Engineer: The target is a carrier domain-containing protein from Micromonosporaceae, possibly just one domain of it: MERAELRRRVATLIAQATDGAVPANAALAGAEPLHDLGLDSLGWLRLIDAVEAAHEVDLDLGGTDLRRITVEHIVDMLANPPQP

The starting binder is a nanobody, numbered sequentially along its chain: EVQLVESGGGLVEAGGSLRLSCVASGLTLSNYALAWFRQVPGQEREFVSHISRTRGRTYYADSVKGRFTISRDNAKNAMYLQMNELKPDDTAVYYCAASSAGYGRVRDLGYYDFWGQGTQVTVSS

This is the structural model for those sequences.
Amino acid sequence: MERAELRRRVATLIAQATDGAVPANAALAGAEPLHDLGLDSLGWLRLIDAVEAAHEVDLDLGGTDLRRITVEHIVDMLANPPQP
Amino acid sequence: EVQLVESGGGLVEAGGSLRLSCVASGLTLSNYALAWFRQVPGQEREFVSHISRTRGRTYYADSVKGRFTISRDNAKNAMYLQMNELKPDDTAVYYCAASSAGYGRVRDLGYYDFWGQGTQVTVSS
């Protein structure tokens, strides 16, 4: 999957997770942290769930400062998943 | 010392059921993503099922969907695989596995840090 398509898909998942409060075009436009775009705790839970389902990954952000996570960080993780 | 110990394997007729258990010592399973894999001699380990650590999301290999159910019981520090409608093709050594990693592909062997010794399941026709 090309990176630009992956970014568009992540942005769509963000819009779905927030019921449109963070529109896909706002998510696409920025390197801004998702927290600053309005992604709250419920939105994060729904986004993680959607990403895990769509990409068959296990995504544990429980030690991560979510206030700093951007769309590009999620895209990077999905494009280059770490191997133990 | 970390150990994962499988139990519940055995011989069963086609169409029957078994329930596998995986019990851990030296780690708290609620902090780990968990999976079952299986292996037939001469073949690579094959993904069977996965359950995520915090949200309980499950994944299944297509060959077992609708017949197998993974679950965990954090109070007993255990994971289970309920296997129904067993077929001869399900014959294999079944391994439980656990991952401490923060991110990874659920089907990849390299995602899992800890492995049990395996339990034999044999399904006769």
């Amino acid at each position: 999957m090309e990176r630009a398509e992956l970014r568009r898909r992540v942005a769509t998942l963000i819009a779905q997770a927030t019921d449109g409060a963070v529109p896909a075009n706002a998510a696409l436009a920025g390197a801004e942290p998702l927290h600053d775009l309005g992604l709250d705790s419920l939105g994060w839970l729904r986004l993680i769930d959607a990403v895990e389902a769509a990409h068959e990954v296990d995504l544990d952000l429980g030690g991560t400062d979510l206030r700093r996570i951007t769309v590009e960080h999620i895209v990077d993780m999905l494009a280059n998943p770490p191997q133990p | 010392e970390v150990q994962l110990v499988e139990s519940g394997g055995g011989l069963v007729e086609a169409g029957g059921s078994l329930r596998l258990s995986c019990v851990a010592s030296g780690l708290t399973l609620s902090n780990y993503a968990l999976a079952w894999f299986r292996q037939v001699p001469g073949q690579e380990r094959e993904f069977v099922s996965h359950i995520s650590r915090t949200r309980g999301r499950t994944y299944y290999a297509d060959s077992v969907k609708g017949r197998f159910t993974i679950s965990r019981d954090n109070a007993k520090n255990a994971m289970y695989l309920q296997m129904n409608e067993l077929k001869p093709d399900d014959t294999a050594v079944y391994y439980c596995a656990a991952s401490s990693a923060g991110y990874g592909r659920v089907r990849d062997l390299g995602y899992y840090d800890f492995w049990g010794q395996g339990t034999q399941v044999t399904v006769s026709s």

What does the site look like?

Analyst: The target presents acidic D49, E52, E56, D58 and D60 alongside nonpolar V57, L59, M77, L78 and P81. The binder's CDR2 brings arginines to the acids, while its CDR3 makes backbone hydrogen bonds along target residues 56 to 60. Every structure here is a prediction, and every outcome is inferred from those structures, not measured.

Engineer: What happens with S99R and R105Y in CDR3?

Analyst: The pair is predicted to be helpful and becomes the current lead. Binder R105 rested only against target P81, whereas the tyrosine also covers H55, V57 and L78 and hydrogen-bonds to the L78 backbone. Binder R99 just grazes target P82, where serine had no steady contact. The ring's wider coverage is a plausible cause, though the substitutions are not separated.

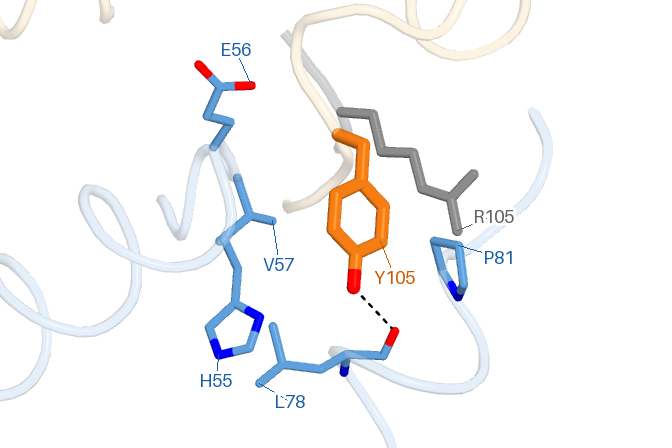
R105Y is shown near target H55, V57, L78 and P81, with the old side chain gray, the new one orange and target residues blue. In every panel, a dashed line is a polar contact in that particular model; only those that persist from model to model count as bonds in the text.

Engineer: How about Y59H in CDR2 with Y103D?

Analyst: The calculation strongly disfavors them and finds no reliable binding pose. In the current lead, binder Y59 hydrogen-bonds to the backbone of target E52 and V57, and binder Y103 lies against target L59, M77, P81 and P82. Aspartate probably suits that nonpolar patch poorly, especially near so many acids, but the histidine may contribute.

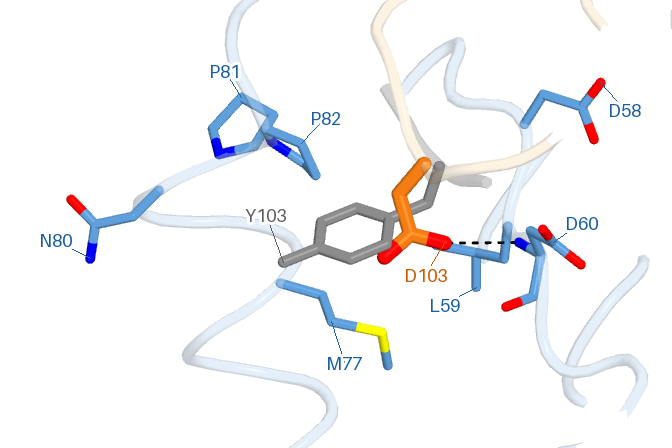
Y103D is shown with target L59, M77, P81 and P82.

Engineer: And Y105K together with R107Y?

Analyst: This variant is predicted to be very harmful, and the model cannot place it with confidence. It gives up both the binder's ring against target V57, L78 and P81 and the salt bridge from binder R107 to target E56. Either loss could matter.

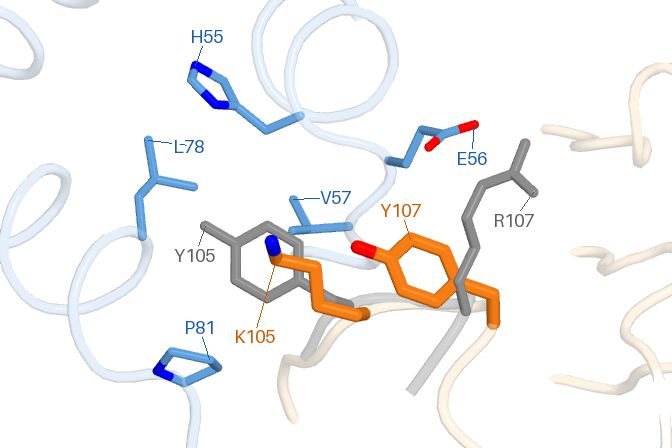
Y105K and R107Y are shown with target H55, E56, V57, L78 and P81.

Engineer: What about A33K in CDR1 with R99I?

Analyst: Together they are predicted to be harmful. Binder A33 scarcely reaches target D58, while lysine lies against D58 and D60 without forming a salt bridge. Binder I99 has no steady contact, and binder Y111 loses its hydrogen bond to D58. Crowding there, or losing the arginine, could be responsible.

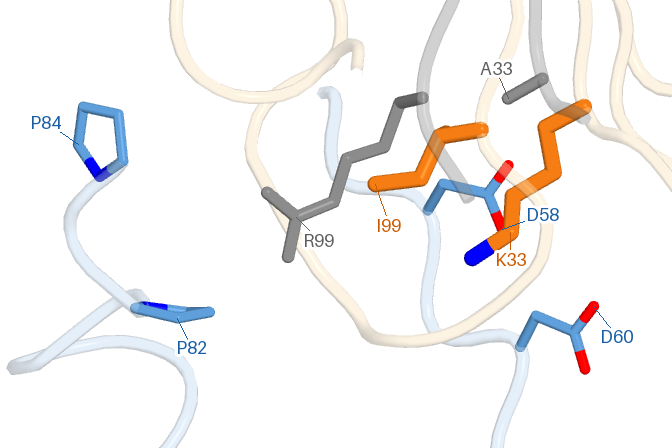
A33K and R99I are shown with target D58, D60, P82 and P84.

Engineer: How do Y105F and D113E fare?

Analyst: They come out as harmless, with no gain, so the current lead stays. Binder F105 keeps target V57, L78 and P81 but loses H55 and the hydrogen bond to L78. Neither acid at binder position 113 touches the target steadily. This suggests the ring matters more than its hydroxyl.

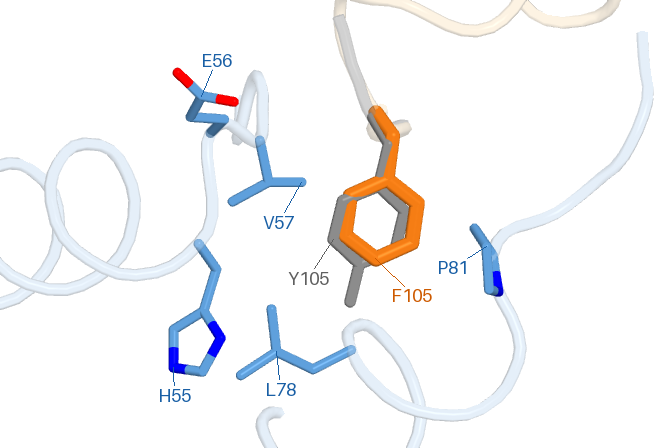
Y105F is shown with target H55, V57, L78 and P81.

Engineer: What does G110R do in CDR3?

Analyst: It is disfavored by the calculation. The arginine rests on target P84, which glycine only brushed, and binder R99 gains a salt bridge to target D58. However, binder H50 and Y111 lose their hydrogen bonds to D58, and Y105 loses target H55. The long side chain may unsettle its neighbors.

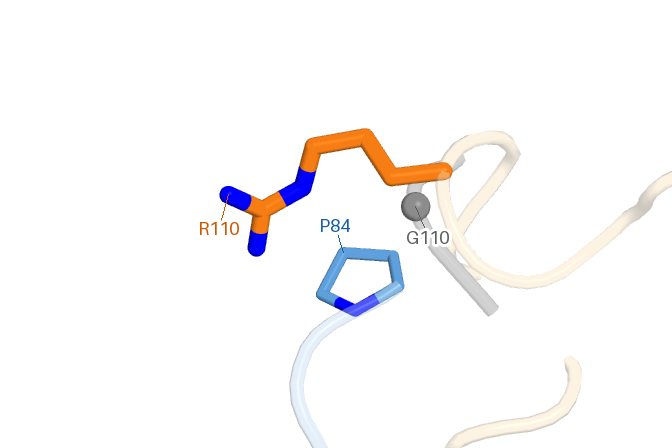
G110R is shown beside target P84.

Engineer: And Y105I?

Analyst: That substitution is predicted to be very harmful. Isoleucine retains only target P81, losing H55, V57, L78 and the backbone hydrogen bond. Being nonpolar is apparently not enough, and a short, branched side chain seems unable to span the patch as a ring does.

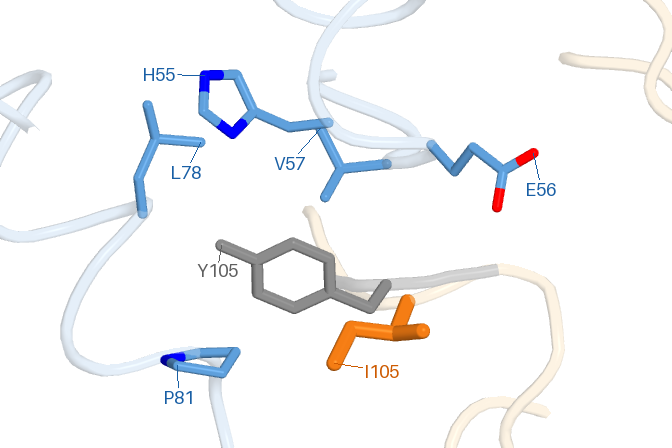
Y105I is shown with target H55, V57, L78 and P81.

Engineer: What comes of S52N in CDR2 with Y103I?

Analyst: The calculation favors this variant, making it the current lead. Binder S52 was barely in reach of target D58, and the asparagine hydrogen-bonds to target E52. Binder I103 keeps target L59 and M77, trading P81 and P82 for L61, so an aliphatic side chain appears to fit here. Binder R55 also gains a salt bridge to D58. Neither substitution can take the credit alone.

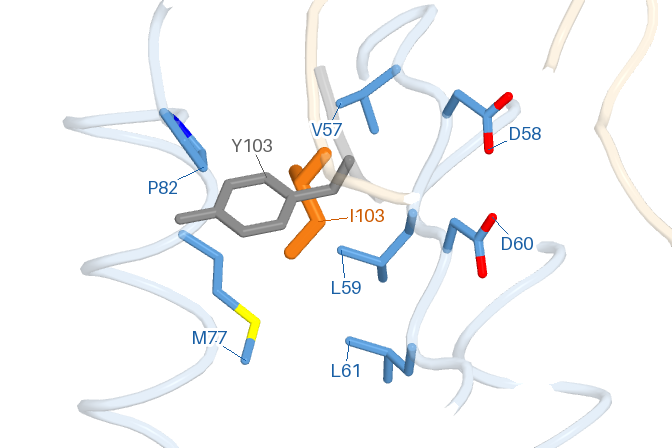
Y103I is shown with target L59, L61, M77 and P82.

Engineer: Suppose Y59V is combined with Y105F?

Analyst: The predicted effect is neutral, and neither is kept. Binder V59 still touches target E56 but loses E52 and the hydrogen bond to the V57 backbone. Binder F105 holds target V57 and P81 while letting go of H55 and L78. Both tyrosine hydroxyls look dispensable in this setting.

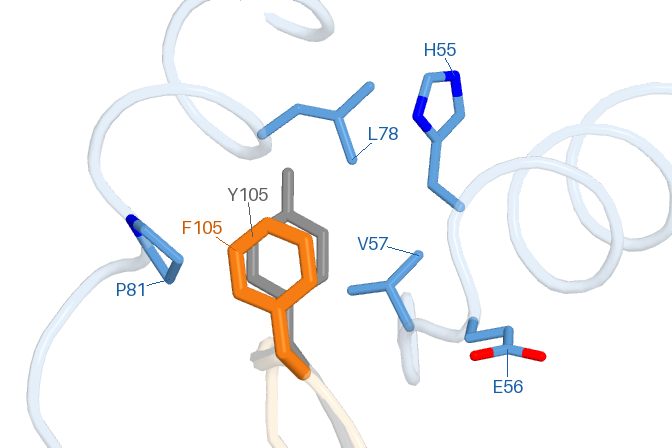
Y105F is shown among target H55, V57, L78 and P81.

Engineer: What about G102S in CDR3?

Analyst: Predicted to be helpful, it joins the current lead. Glycine made only glancing contact with target D58 and D60, whereas serine lies against D60 and forms a backbone-to-backbone hydrogen bond with it. Binder R99 gains a salt bridge to D58, although H50 loses its hydrogen bond there and binder N52 loses its bond to target E52. Serine is less flexible than glycine and may steady the loop.

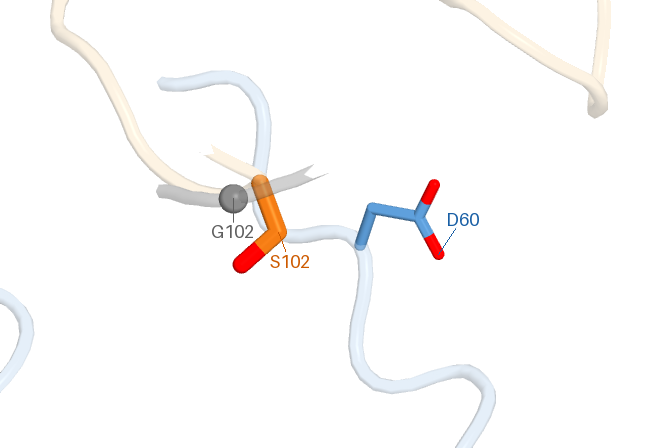
G102S is shown beside target D60.

Engineer: How does T54Y in CDR2 turn out?

Analyst: It is strongly disfavored. Threonine hardly touches target D60, while tyrosine packs against it, and binder N52 regains its hydrogen bond to target E52. These contacts do not explain the setback.

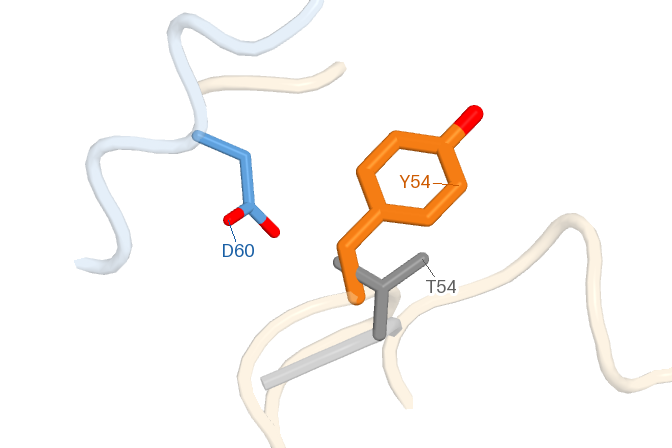
T54Y is shown beside target D60.

Engineer: And R57I in CDR2 with Y111V in CDR3?

Analyst: The prediction is that they are very harmful, leaving no dependable pose. In the current lead, binder R57 forms salt bridges with target D49 and E52 and hydrogen-bonds to the D49 backbone, none of which an isoleucine side chain can do. Binder Y111 covers target P81, P82 and Q83, probably too broad a surface for valine. The blame cannot be divided.

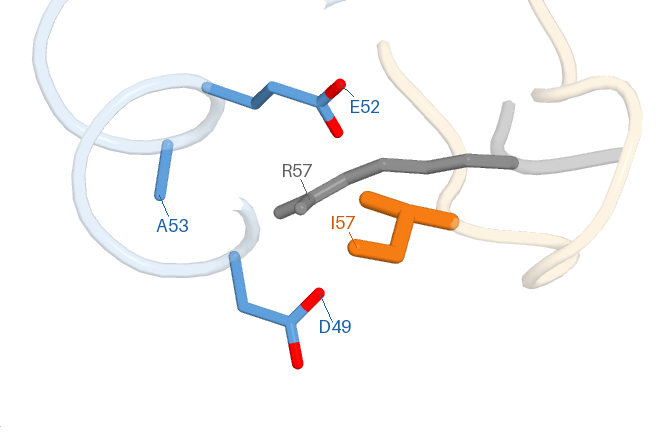
R57I is shown with target D49, E52 and A53.

Engineer: What does I103G do?

Analyst: The calculation disfavors it heavily. Binder I103 sits against target L59, M77 and P81, while glycine offers only a backbone hydrogen bond to D58. Neighboring S102 also loses its backbone bond to target D60. The nonpolar side chain likely anchors this stretch of CDR3.

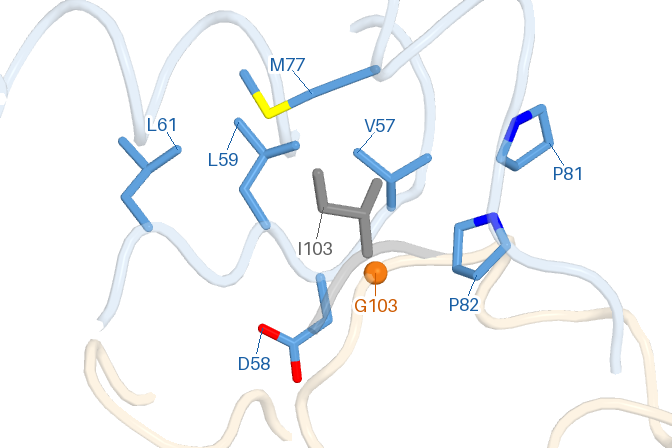
I103G is shown with target D58, L59, M77 and P81.

Engineer: How about A33N?

Analyst: It is predicted to be very harmful. Asparagine presses on target D58, which alanine only skimmed. Binder H50 gains a hydrogen bond to D58, but binder N52 stops packing there, and binder R55 loses both its D58 salt bridge and its bond to the target L59 backbone. Extra bulk may disturb this crowded spot, which would also fit the earlier lysine variant.

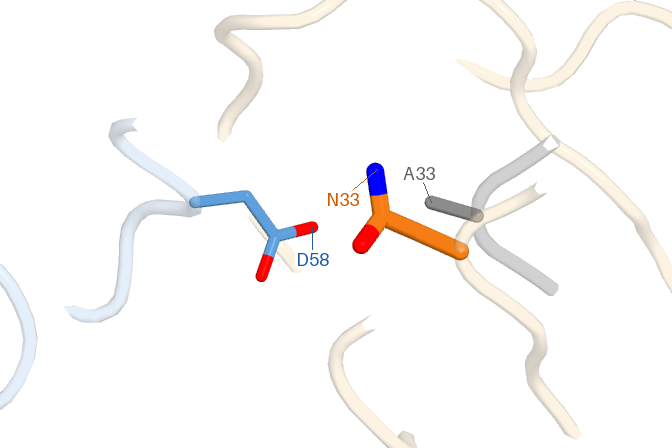
A33N is shown beside target D58.

Engineer: And Y59M?

Analyst: By the calculation it is harmless, and the current lead stands. Methionine rests on target E52 instead of E56 and gives up the hydrogen bonds to the E52 and V57 backbone. As with valine, those bonds appear expendable.

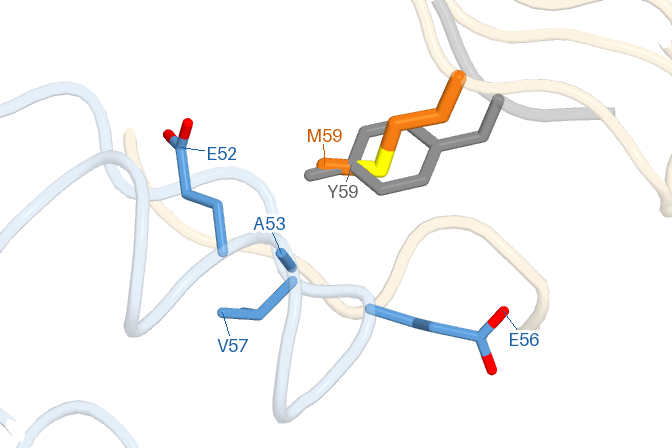
Y59M is shown with target E52, E56 and V57.

Engineer: What if N52S and S102G restore the starting residues?

Analyst: That variant is strongly disfavored. In the current lead, binder N52 packs against target D58 and hydrogen-bonds to it, while serine barely reaches it. Binder G102 keeps the backbone bond to target D60 but loses the packing, and binder R55 loses its D58 salt bridge. The earlier gain from G102S makes glycine a suspect, though both reversions could count.

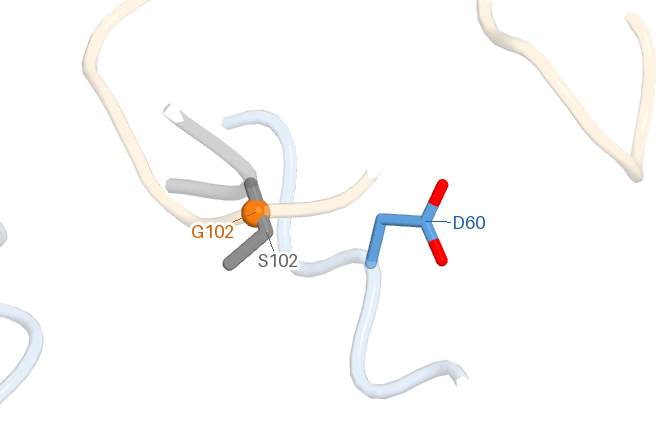
S102G is shown beside target D60.

Engineer: What is the outcome of G110N?

Analyst: It is predicted to make no real difference and is not kept. Asparagine, like glycine, only grazes target Q83 and P84. This peripheral position seems to tolerate a modest side chain, although the longer arginine was disfavored in an earlier lead.

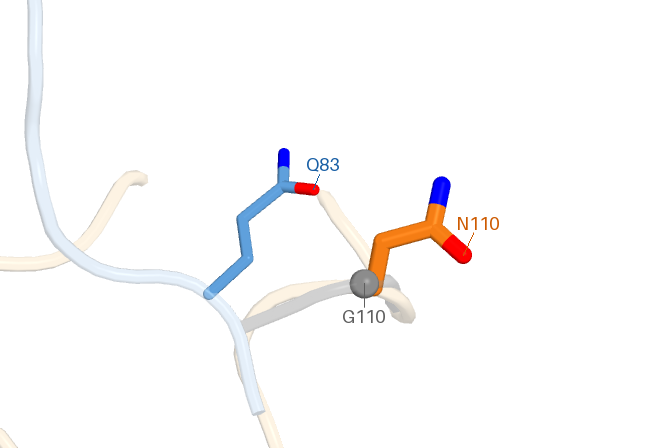
G110N is shown beside target Q83.

Engineer: And R99E?

Analyst: The predicted harm is large. Binder R99 packs against target D58 and forms a salt bridge with it, whereas glutamate puts like charges close together. Binder R55 loses its bridge to D58 too, and S102 stops packing on target D60. Repulsion in place of attraction is the likely cause.

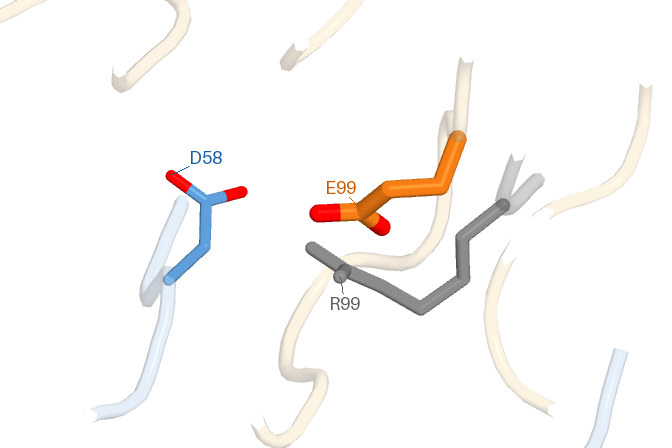
R99E is shown beside target D58.

Engineer: What about N52S with Y111H?

Analyst: The pair is predicted to be harmless but no better, so it is not carried forward. Binder S52 again loses the hydrogen bond to target D58, and binder H111 keeps target P81 and Q83 while losing P82. Unless histidine compensates, the asparagine is dispensable, which points toward S102G in the earlier double reversion.

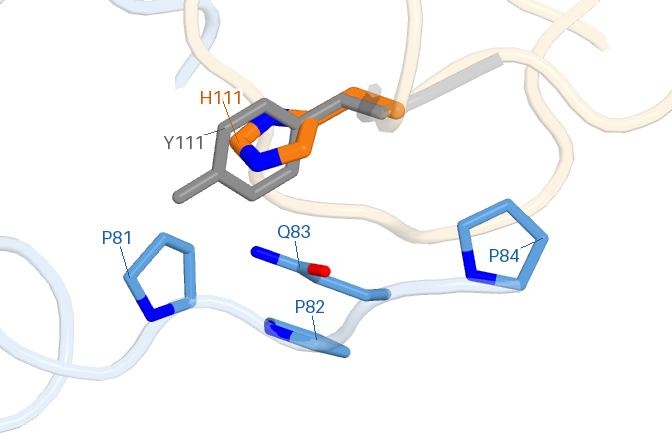
Y111H is shown with target P81, P82, Q83 and P84.

Engineer: Which design is best overall?

Analyst: The current lead, carrying S52N, S99R, G102S, Y103I and R105Y. The calculation favors it far above the start and models its interface with confidence. Its sequence is: EVQLVESGGGLVEAGGSLRLSCVASGLTLSNYALAWFRQVPGQEREFVSHINRTRGRTYYADSVKGRFTISRDNAKNAMYLQMNELKPDDTAVYYCAARSASIGYVRDLGYYDFWGQGTQVTVSS

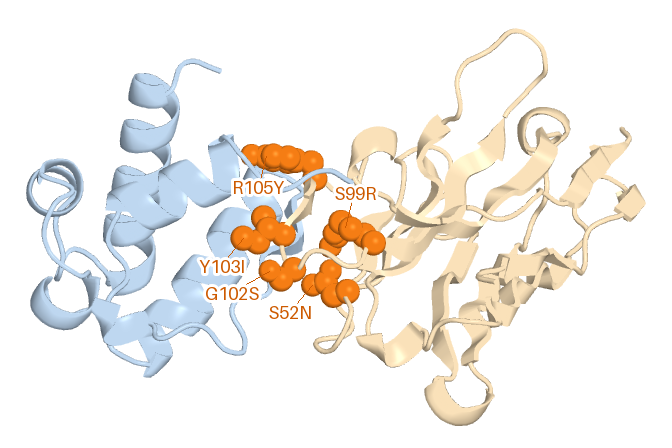
The final complex shows the target in pale blue and the binder in pale orange, with side chains that differ from the start as orange spheres.

Engineer: So what does this target want from a binder?

Analyst: The predictions favor positive charge facing its acids, with binder R99 at target D58 best supported. Binder R53, R55, R57 and R107 also form salt bridges, though none is tested alone. They favor CDR3 backbone pairing with target E56, D58 and D60, and serine over glycine at binder position 102. For the nonpolar surface, they favor a substantial hydrophobic side chain such as isoleucine at binder 103, against target L59 and M77, and an aromatic ring at binder 105, over target V57, L78 and P81.

Binder positions 52, 59 and 111 appear more forgiving. The predictions argue against an acid at binder 99, glycine at 103, isoleucine at 105, larger residues at 33, tyrosine at 54 and arginine at 110.